Antibody mutations against 1,4-alpha-glucan branching enzyme

The target was 1,4-alpha-glucan branching enzyme from Alphaproteobacteria, possibly a single domain of it: MSDSMTTTSHTDIRQWAERHDAVPAKVEETGGEMGEGILRLDFGRDNEGLEQCSWDEWFAIFDENKLALLYQPDNDNSTFNKIVSR

The starting antibody Fv, numbered sequentially along each chain: VH: EVQLVESGGGLVQPGGSLRLSCAASGFKLLLYDMNWVRQAPGKGLEWVGEIMDANNAGTTHYAESVKGRFTISRDDSKNSLYLQMNSLKTEDTAVYYCARLLDVGFVGPNRALIKTPWGQGTTVTVSS VL: DIVMTQTPLSLSVTPGQPASISCKSSQSLFHFDVPDLLNWVLQKPGQSPQRLIYETSKLDSGVPDRFSGSGSGTDFTLKISRVEAEDVGVYYCMQDGITTTFGQGTKLEIK

No experiment stands behind these structures or affinity outcomes; all are computed predictions.

Design 1. VL Gly97 to Ile, in CDR-L3, gave a predicted gain and became the working design. Either residue made a backbone hydrogen bond to target Lys82, so the local contacts did not explain the gain. Elsewhere, VH Lys28 and Tyr32 picked up target Glu29, while VL His31 lost its hydrogen bonds to target Ser4.

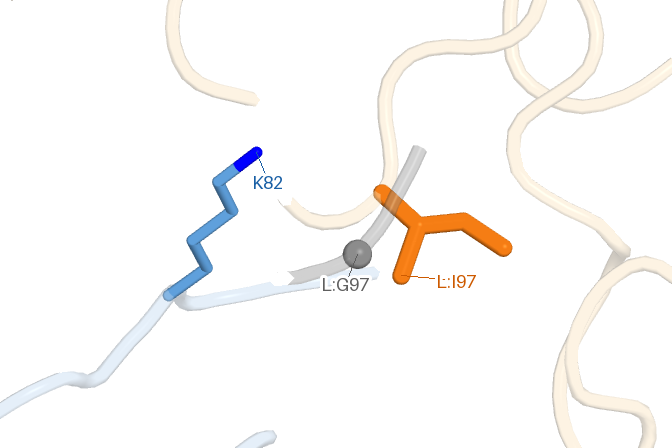
VL Gly97 to Ile beside target Lys82, with the old residue gray, the new one orange and the target blue. Dashes in these pictures mark polar contacts in a single prediction; the text follows the consensus of the predictions, so the two can differ.

Design 2. VH Asn55 to Ser and Asn56 to Gln in CDR-H2, with Val104 to Asp in CDR-H3, strengthened the modelled interaction and were kept. Ser55 preserved hydrogen bonds to the backbone of target Leu41 and Phe43 and settled against Arg40. VH Gln56 still bonded to the backbone of target Asn81. VH Asp104 reached target Arg40 and Lys82, where valine had only grazed the surface, and VH Asp53 gained a salt bridge to that arginine.

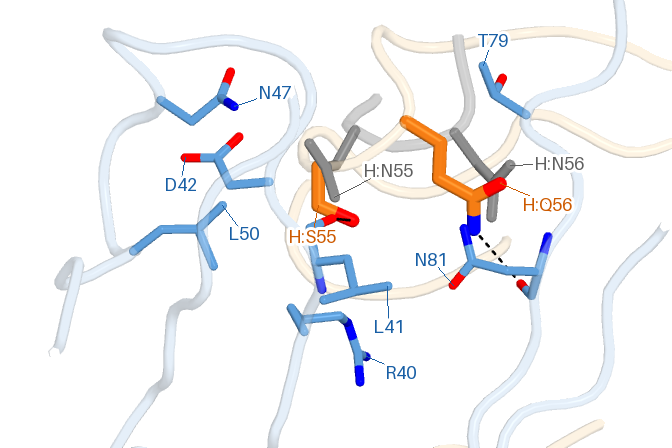
VH Asn55 to Ser and Asn56 to Gln, with target Arg40, Leu41 and Asn81.

Design 3. VL Asp96 to Glu, in CDR-L3, was expected to reduce affinity and was dropped. The charge was unchanged, but the longer side chain lost the salt bridge to target Lys82. Neighbouring VL Ile97 and Ile98 also lost contacts, suggesting that the extra length disturbed the loop.

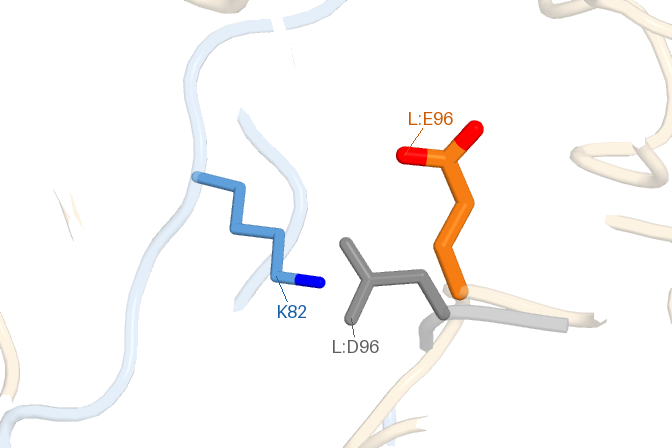
VL Asp96 to Glu beside target Lys82.

Design 4. Reverting VH Ser55 to Asn brought a predicted loss, so serine stayed. Asparagine touched target Asp42, Arg45 and Leu50 but left Arg40, which also lost its salt bridge with VH Asp53. The smaller serine probably allowed a better fit around the arginine.

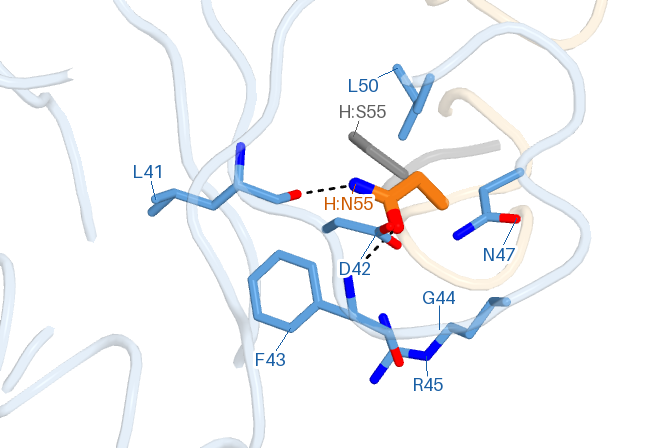
VH Ser55 to Asn among target Leu41, Asp42, Phe43, Arg45 and Leu50.

Design 5. VH Leu30 to Val, Gln56 to Tyr and Ile114 to Thr, one in each heavy-chain CDR, produced a large predicted loss and were discarded. Gln56 had bonded to target Asn81, while the other two had only brushed the target. The variant could not be placed reliably, leaving the cause unknown.

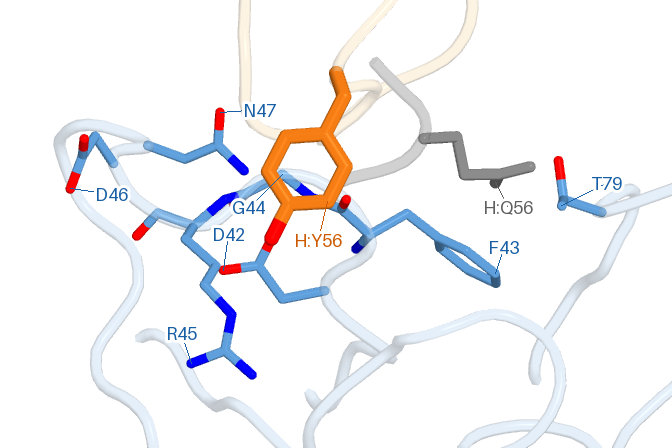
VH Gln56 to Tyr, overlaid on the earlier pose, near target Asp42 through Asn47 and Thr79.

Design 6. With VH Gln56 to Thr and VL Asp96 to Glu, the modelled interaction got weaker, and neither was kept. The shorter threonine lost the hydrogen bond to target Asn81, and glutamate again missed the salt bridge to target Lys82. Since glutamate alone had been unfavorable, threonine's share was unclear.

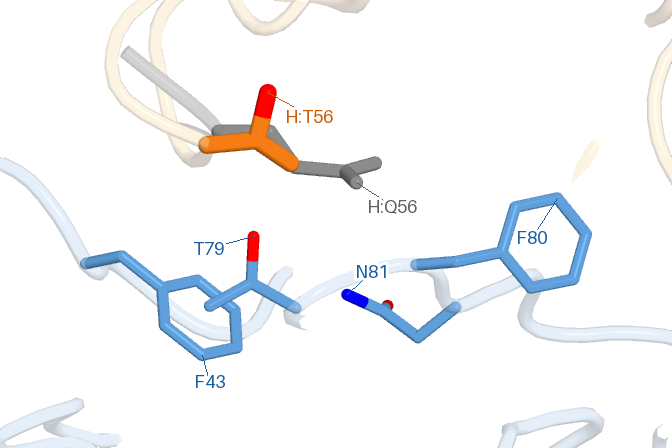
VH Gln56 to Thr near target Phe43, Thr79, Phe80 and Asn81.

Design 7. VH Val107 to Ile in CDR-H3 and VL Ile98 to Phe in CDR-L3 were expected to enhance affinity, and both joined the working design. Ile107 stayed against target Gly37, Ile61 and Asn65. VL Phe98 lay against target Phe80, which also regained VH Met52. Larger hydrophobic groups may have filled these sites better, though neither was tested alone. The salt bridge from VL Asp96 disappeared, so it was apparently dispensable.

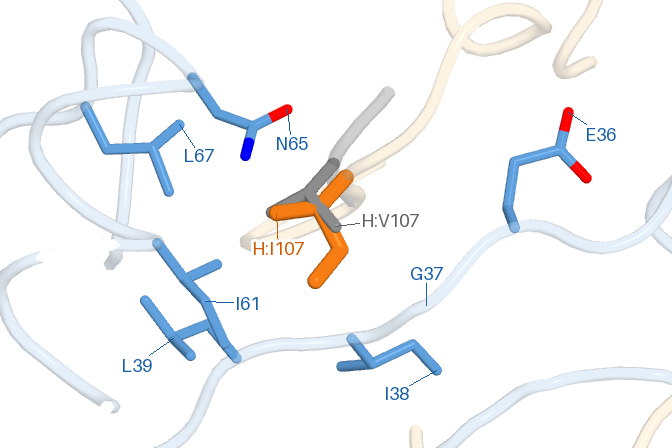
VH Val107 to Ile among target Gly37, Leu39, Ile61 and Asn65.

Design 8. VH Asp103 to Ala, Phe106 to Ile and Pro109 to Asn in CDR-H3, plus VL His31 to Leu in CDR-L1, yielded a predicted gain and were carried forward. Leu31 gave up a hydrogen bond to target Ser4 but still rested on Met5, Thr6 and Leu70, a largely nonpolar patch that plausibly suited it. VH Ile106 retained target Ile38, while VH Ala103 and Asn109 made little or no contact. VH Asp104 gained a salt bridge to target Arg40. No single mutation could take the credit.

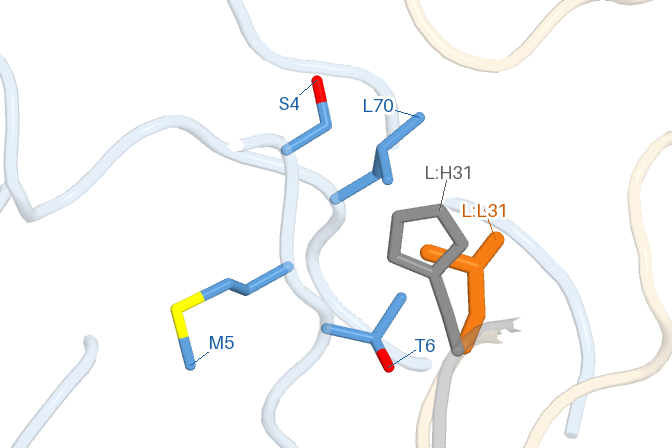
VL His31 to Leu beside target Ser4, Met5, Thr6 and Leu70.

Design 9. VH Ala54 to Lys in CDR-H2, with VL Leu31 to His and Asp96 to Glu, made the modelled interaction much weaker; the working design stood. Yet Lys54 formed salt bridges with target Asp46 and Glu48, VL His31 recovered target Ser4, and VL Glu96 paired with target Lys82. These additions may have been outweighed as VH Asp76 approached the like-charged target Glu48 and VL Val34 lost packing.

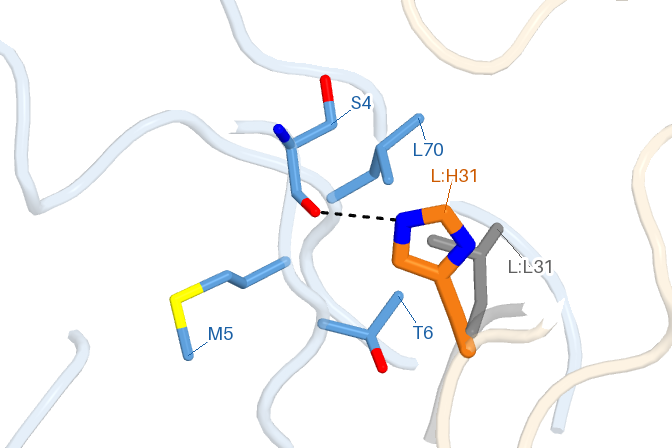
VL Leu31 to His beside target Ser4, Met5, Thr6 and Leu70.

Design 10. VH Arg100 to Val and Asn109 to Met in CDR-H3, with VL Val34 to Tyr in CDR-L1, were expected to reduce affinity sharply and were set aside. Neither VH position made much contact before or after. VL Val34 had fitted against target Thr6, Val84, Ser85 and Arg86; tyrosine met only Leu70 and Val84. The pose shifted and heavy-chain contacts fell away, perhaps because the ring was too bulky or VH Arg100 had supported its loop.

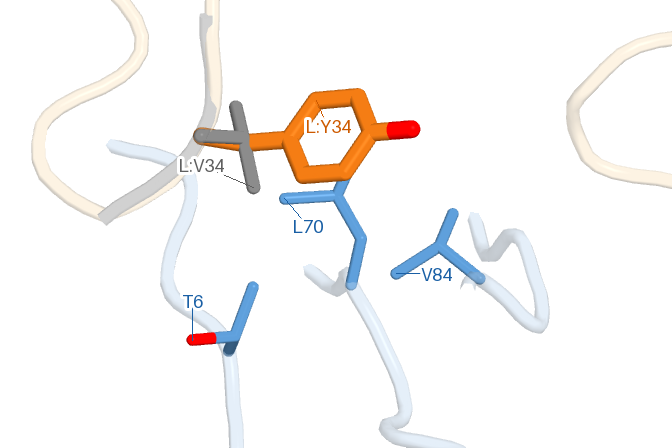
VL Val34 to Tyr near target Thr6, Leu70 and Val84, with the old binder overlaid on the new pose.

Design 11. VL Phe98 to Arg led to a predicted loss, and phenylalanine remained. Arginine traded packing against target Gln72 and Phe80 for a hydrogen bond to the backbone of target Ser2. That polar contact seemed a poor replacement for an aromatic surface.

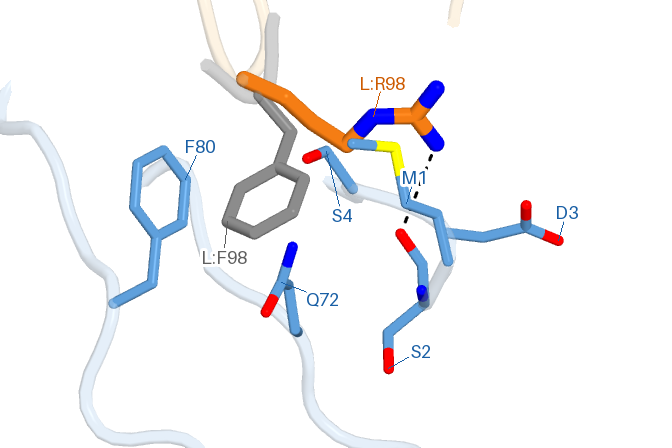
VL Phe98 to Arg with target Ser2, Gln72 and Phe80.

Design 12. VH Ile107 to Tyr and Arg111 to Ser, alongside VL Val34 to Gln and Glu55 to Ser, greatly weakened the modelled interaction and were rejected. Tyr107 kept most of isoleucine's contacts. However, the short serines, in CDR-H3 and CDR-L2, no longer reached target Ser85, to which arginine had hydrogen-bonded, and VL Gln34 only skimmed target Ser85 and Arg86. A looser hold on this end of the target was a plausible cause.

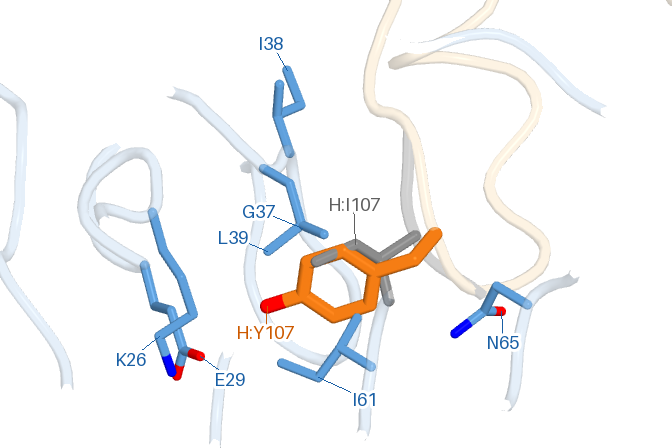
VH Ile107 to Tyr among target Gly37, Ile38, Leu39, Ile61 and Asn65.

Design 13. VH Asp104 to Asn and Gly105 to Lys, with VL Leu31 to Lys, brought a large predicted loss and were not retained. Asn104 lost the salt bridge to target Arg40. VH Lys105 placed a positive charge beside that arginine and lacked glycine's backbone hydrogen bonds to target Leu39 and Ile83. VL Lys31 left target Met5 and Leu70 for Ser4. Repulsion, crowding and lost packing could all have contributed.

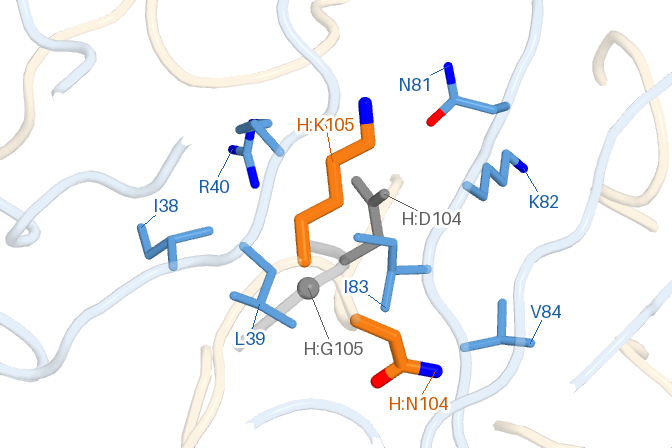
VH Asp104 to Asn and Gly105 to Lys, with target Leu39, Arg40, Lys82 and Ile83.

Design 14. Returning VL Ile97 to Gly was expected to reduce affinity, so isoleucine stayed. The backbone hydrogen bond moved from target Ser4 to Lys82, and VL Leu31 lost target Met5. Together with design 1, this suggested that isoleucine helped by restraining the loop.

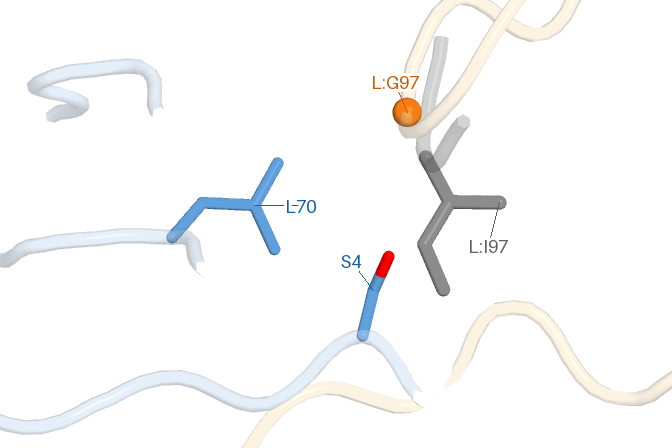
VL Ile97 to Gly near target Ser4 and Leu70.

Design 15. After VH Gln56 to Gly and Ile106 to Tyr, the modelled interaction got far weaker, and both were dropped. Glycine lost the hydrogen bond to target Asn81. Tyrosine kept target Ile38 and added Glu29, but neighbouring VH Ile107 lost contacts with target Glu36 and Ile38. Either mutation might have been responsible.

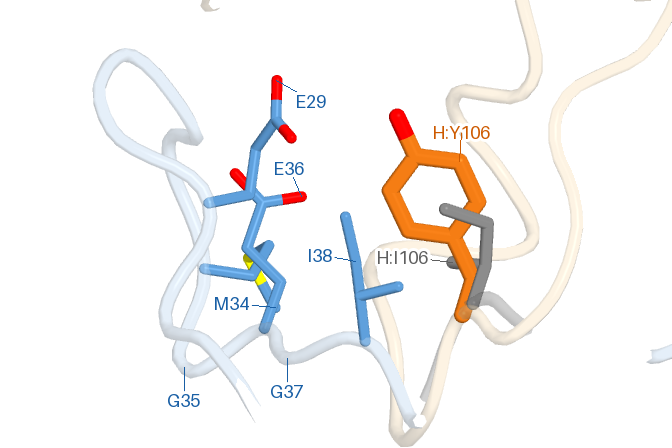
VH Ile106 to Tyr near target Glu29, Met34 and Ile38.

Design 16. VH Ile114 to Tyr and VL Ile97 to Asp gave a predicted loss, leaving the working design unchanged. Tyrosine exchanged target Met34 for Glu29, while aspartate hydrogen-bonded to target Ser2 and Ser4 and lay against Leu70. Placing a charge beside that leucine may have cost more than the bonds returned, though the mutations were not separated.

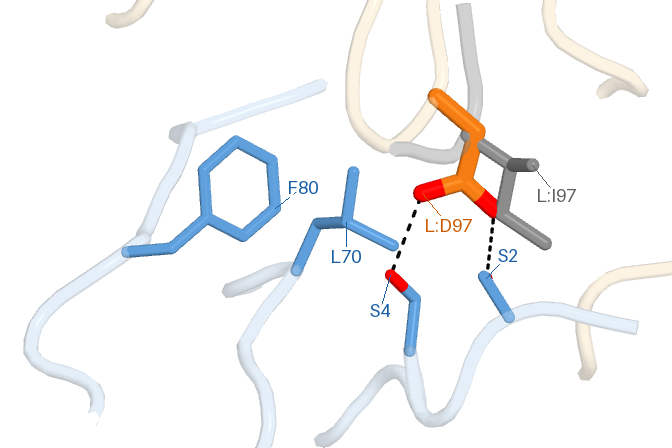
VL Ile97 to Asp with target Ser2, Ser4, Leu70 and Phe80.

The best overall was design 8, a large predicted gain over the start, with a confidently modelled interface. It carried VH Ser55, Gln56, Ala103, Asp104, Ile106, Ile107 and Asn109, and VL Leu31, Ile97 and Phe98.

Its sequence: VH: EVQLVESGGGLVQPGGSLRLSCAASGFKLLLYDMNWVRQAPGKGLEWVGEIMDASQAGTTHYAESVKGRFTISRDDSKNSLYLQMNSLKTEDTAVYYCARLLADGIIGNNRALIKTPWGQGTTVTVSS VL: DIVMTQTPLSLSVTPGQPASISCKSSQSLFLFDVPDLLNWVLQKPGQSPQRLIYETSKLDSGVPDRFSGSGSGTDFTLKISRVEAEDVGVYYCMQDIFTTTFGQGTKLEIK

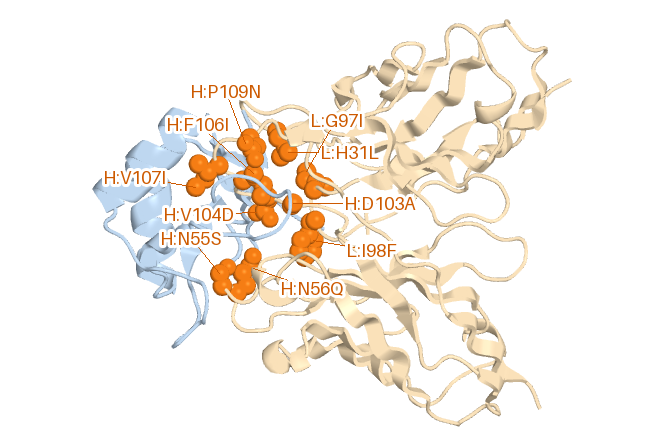
The whole final complex, with the target pale blue, the binder pale orange and side chains differing from the start as orange spheres.

The predictions favored a CDR-H3 whose backbone bonded to the target's strands, with VH Gly105 meeting target Leu39 and Ile83. Around target Arg40, they favored acidic VH Asp53 and Asp104 and a small VH Ser55. Long polar side chains, VH Gln56 and Arg111, reached target Asn81 and Ser85.

Hydrophobic residues completed the preferred interface: VH Ile106 and Ile107 around target Ile38 and Ile61, VL Leu31 on target Met5 and Leu70, compact VL Val34 against target Val84 through Arg86, and aromatic VL Phe98 on target Phe80.

Single mutations supported VH Ser55 and VL Asp96, Ile97 and Phe98; the other preferences rested on contacts and combined changes. The predictions argued against lengthening VL Asp96 and, less directly, against positive charge beside target Arg40, bulk at VH Gly105 or VL Val34, and trading nonpolar packing for extra polar bonds.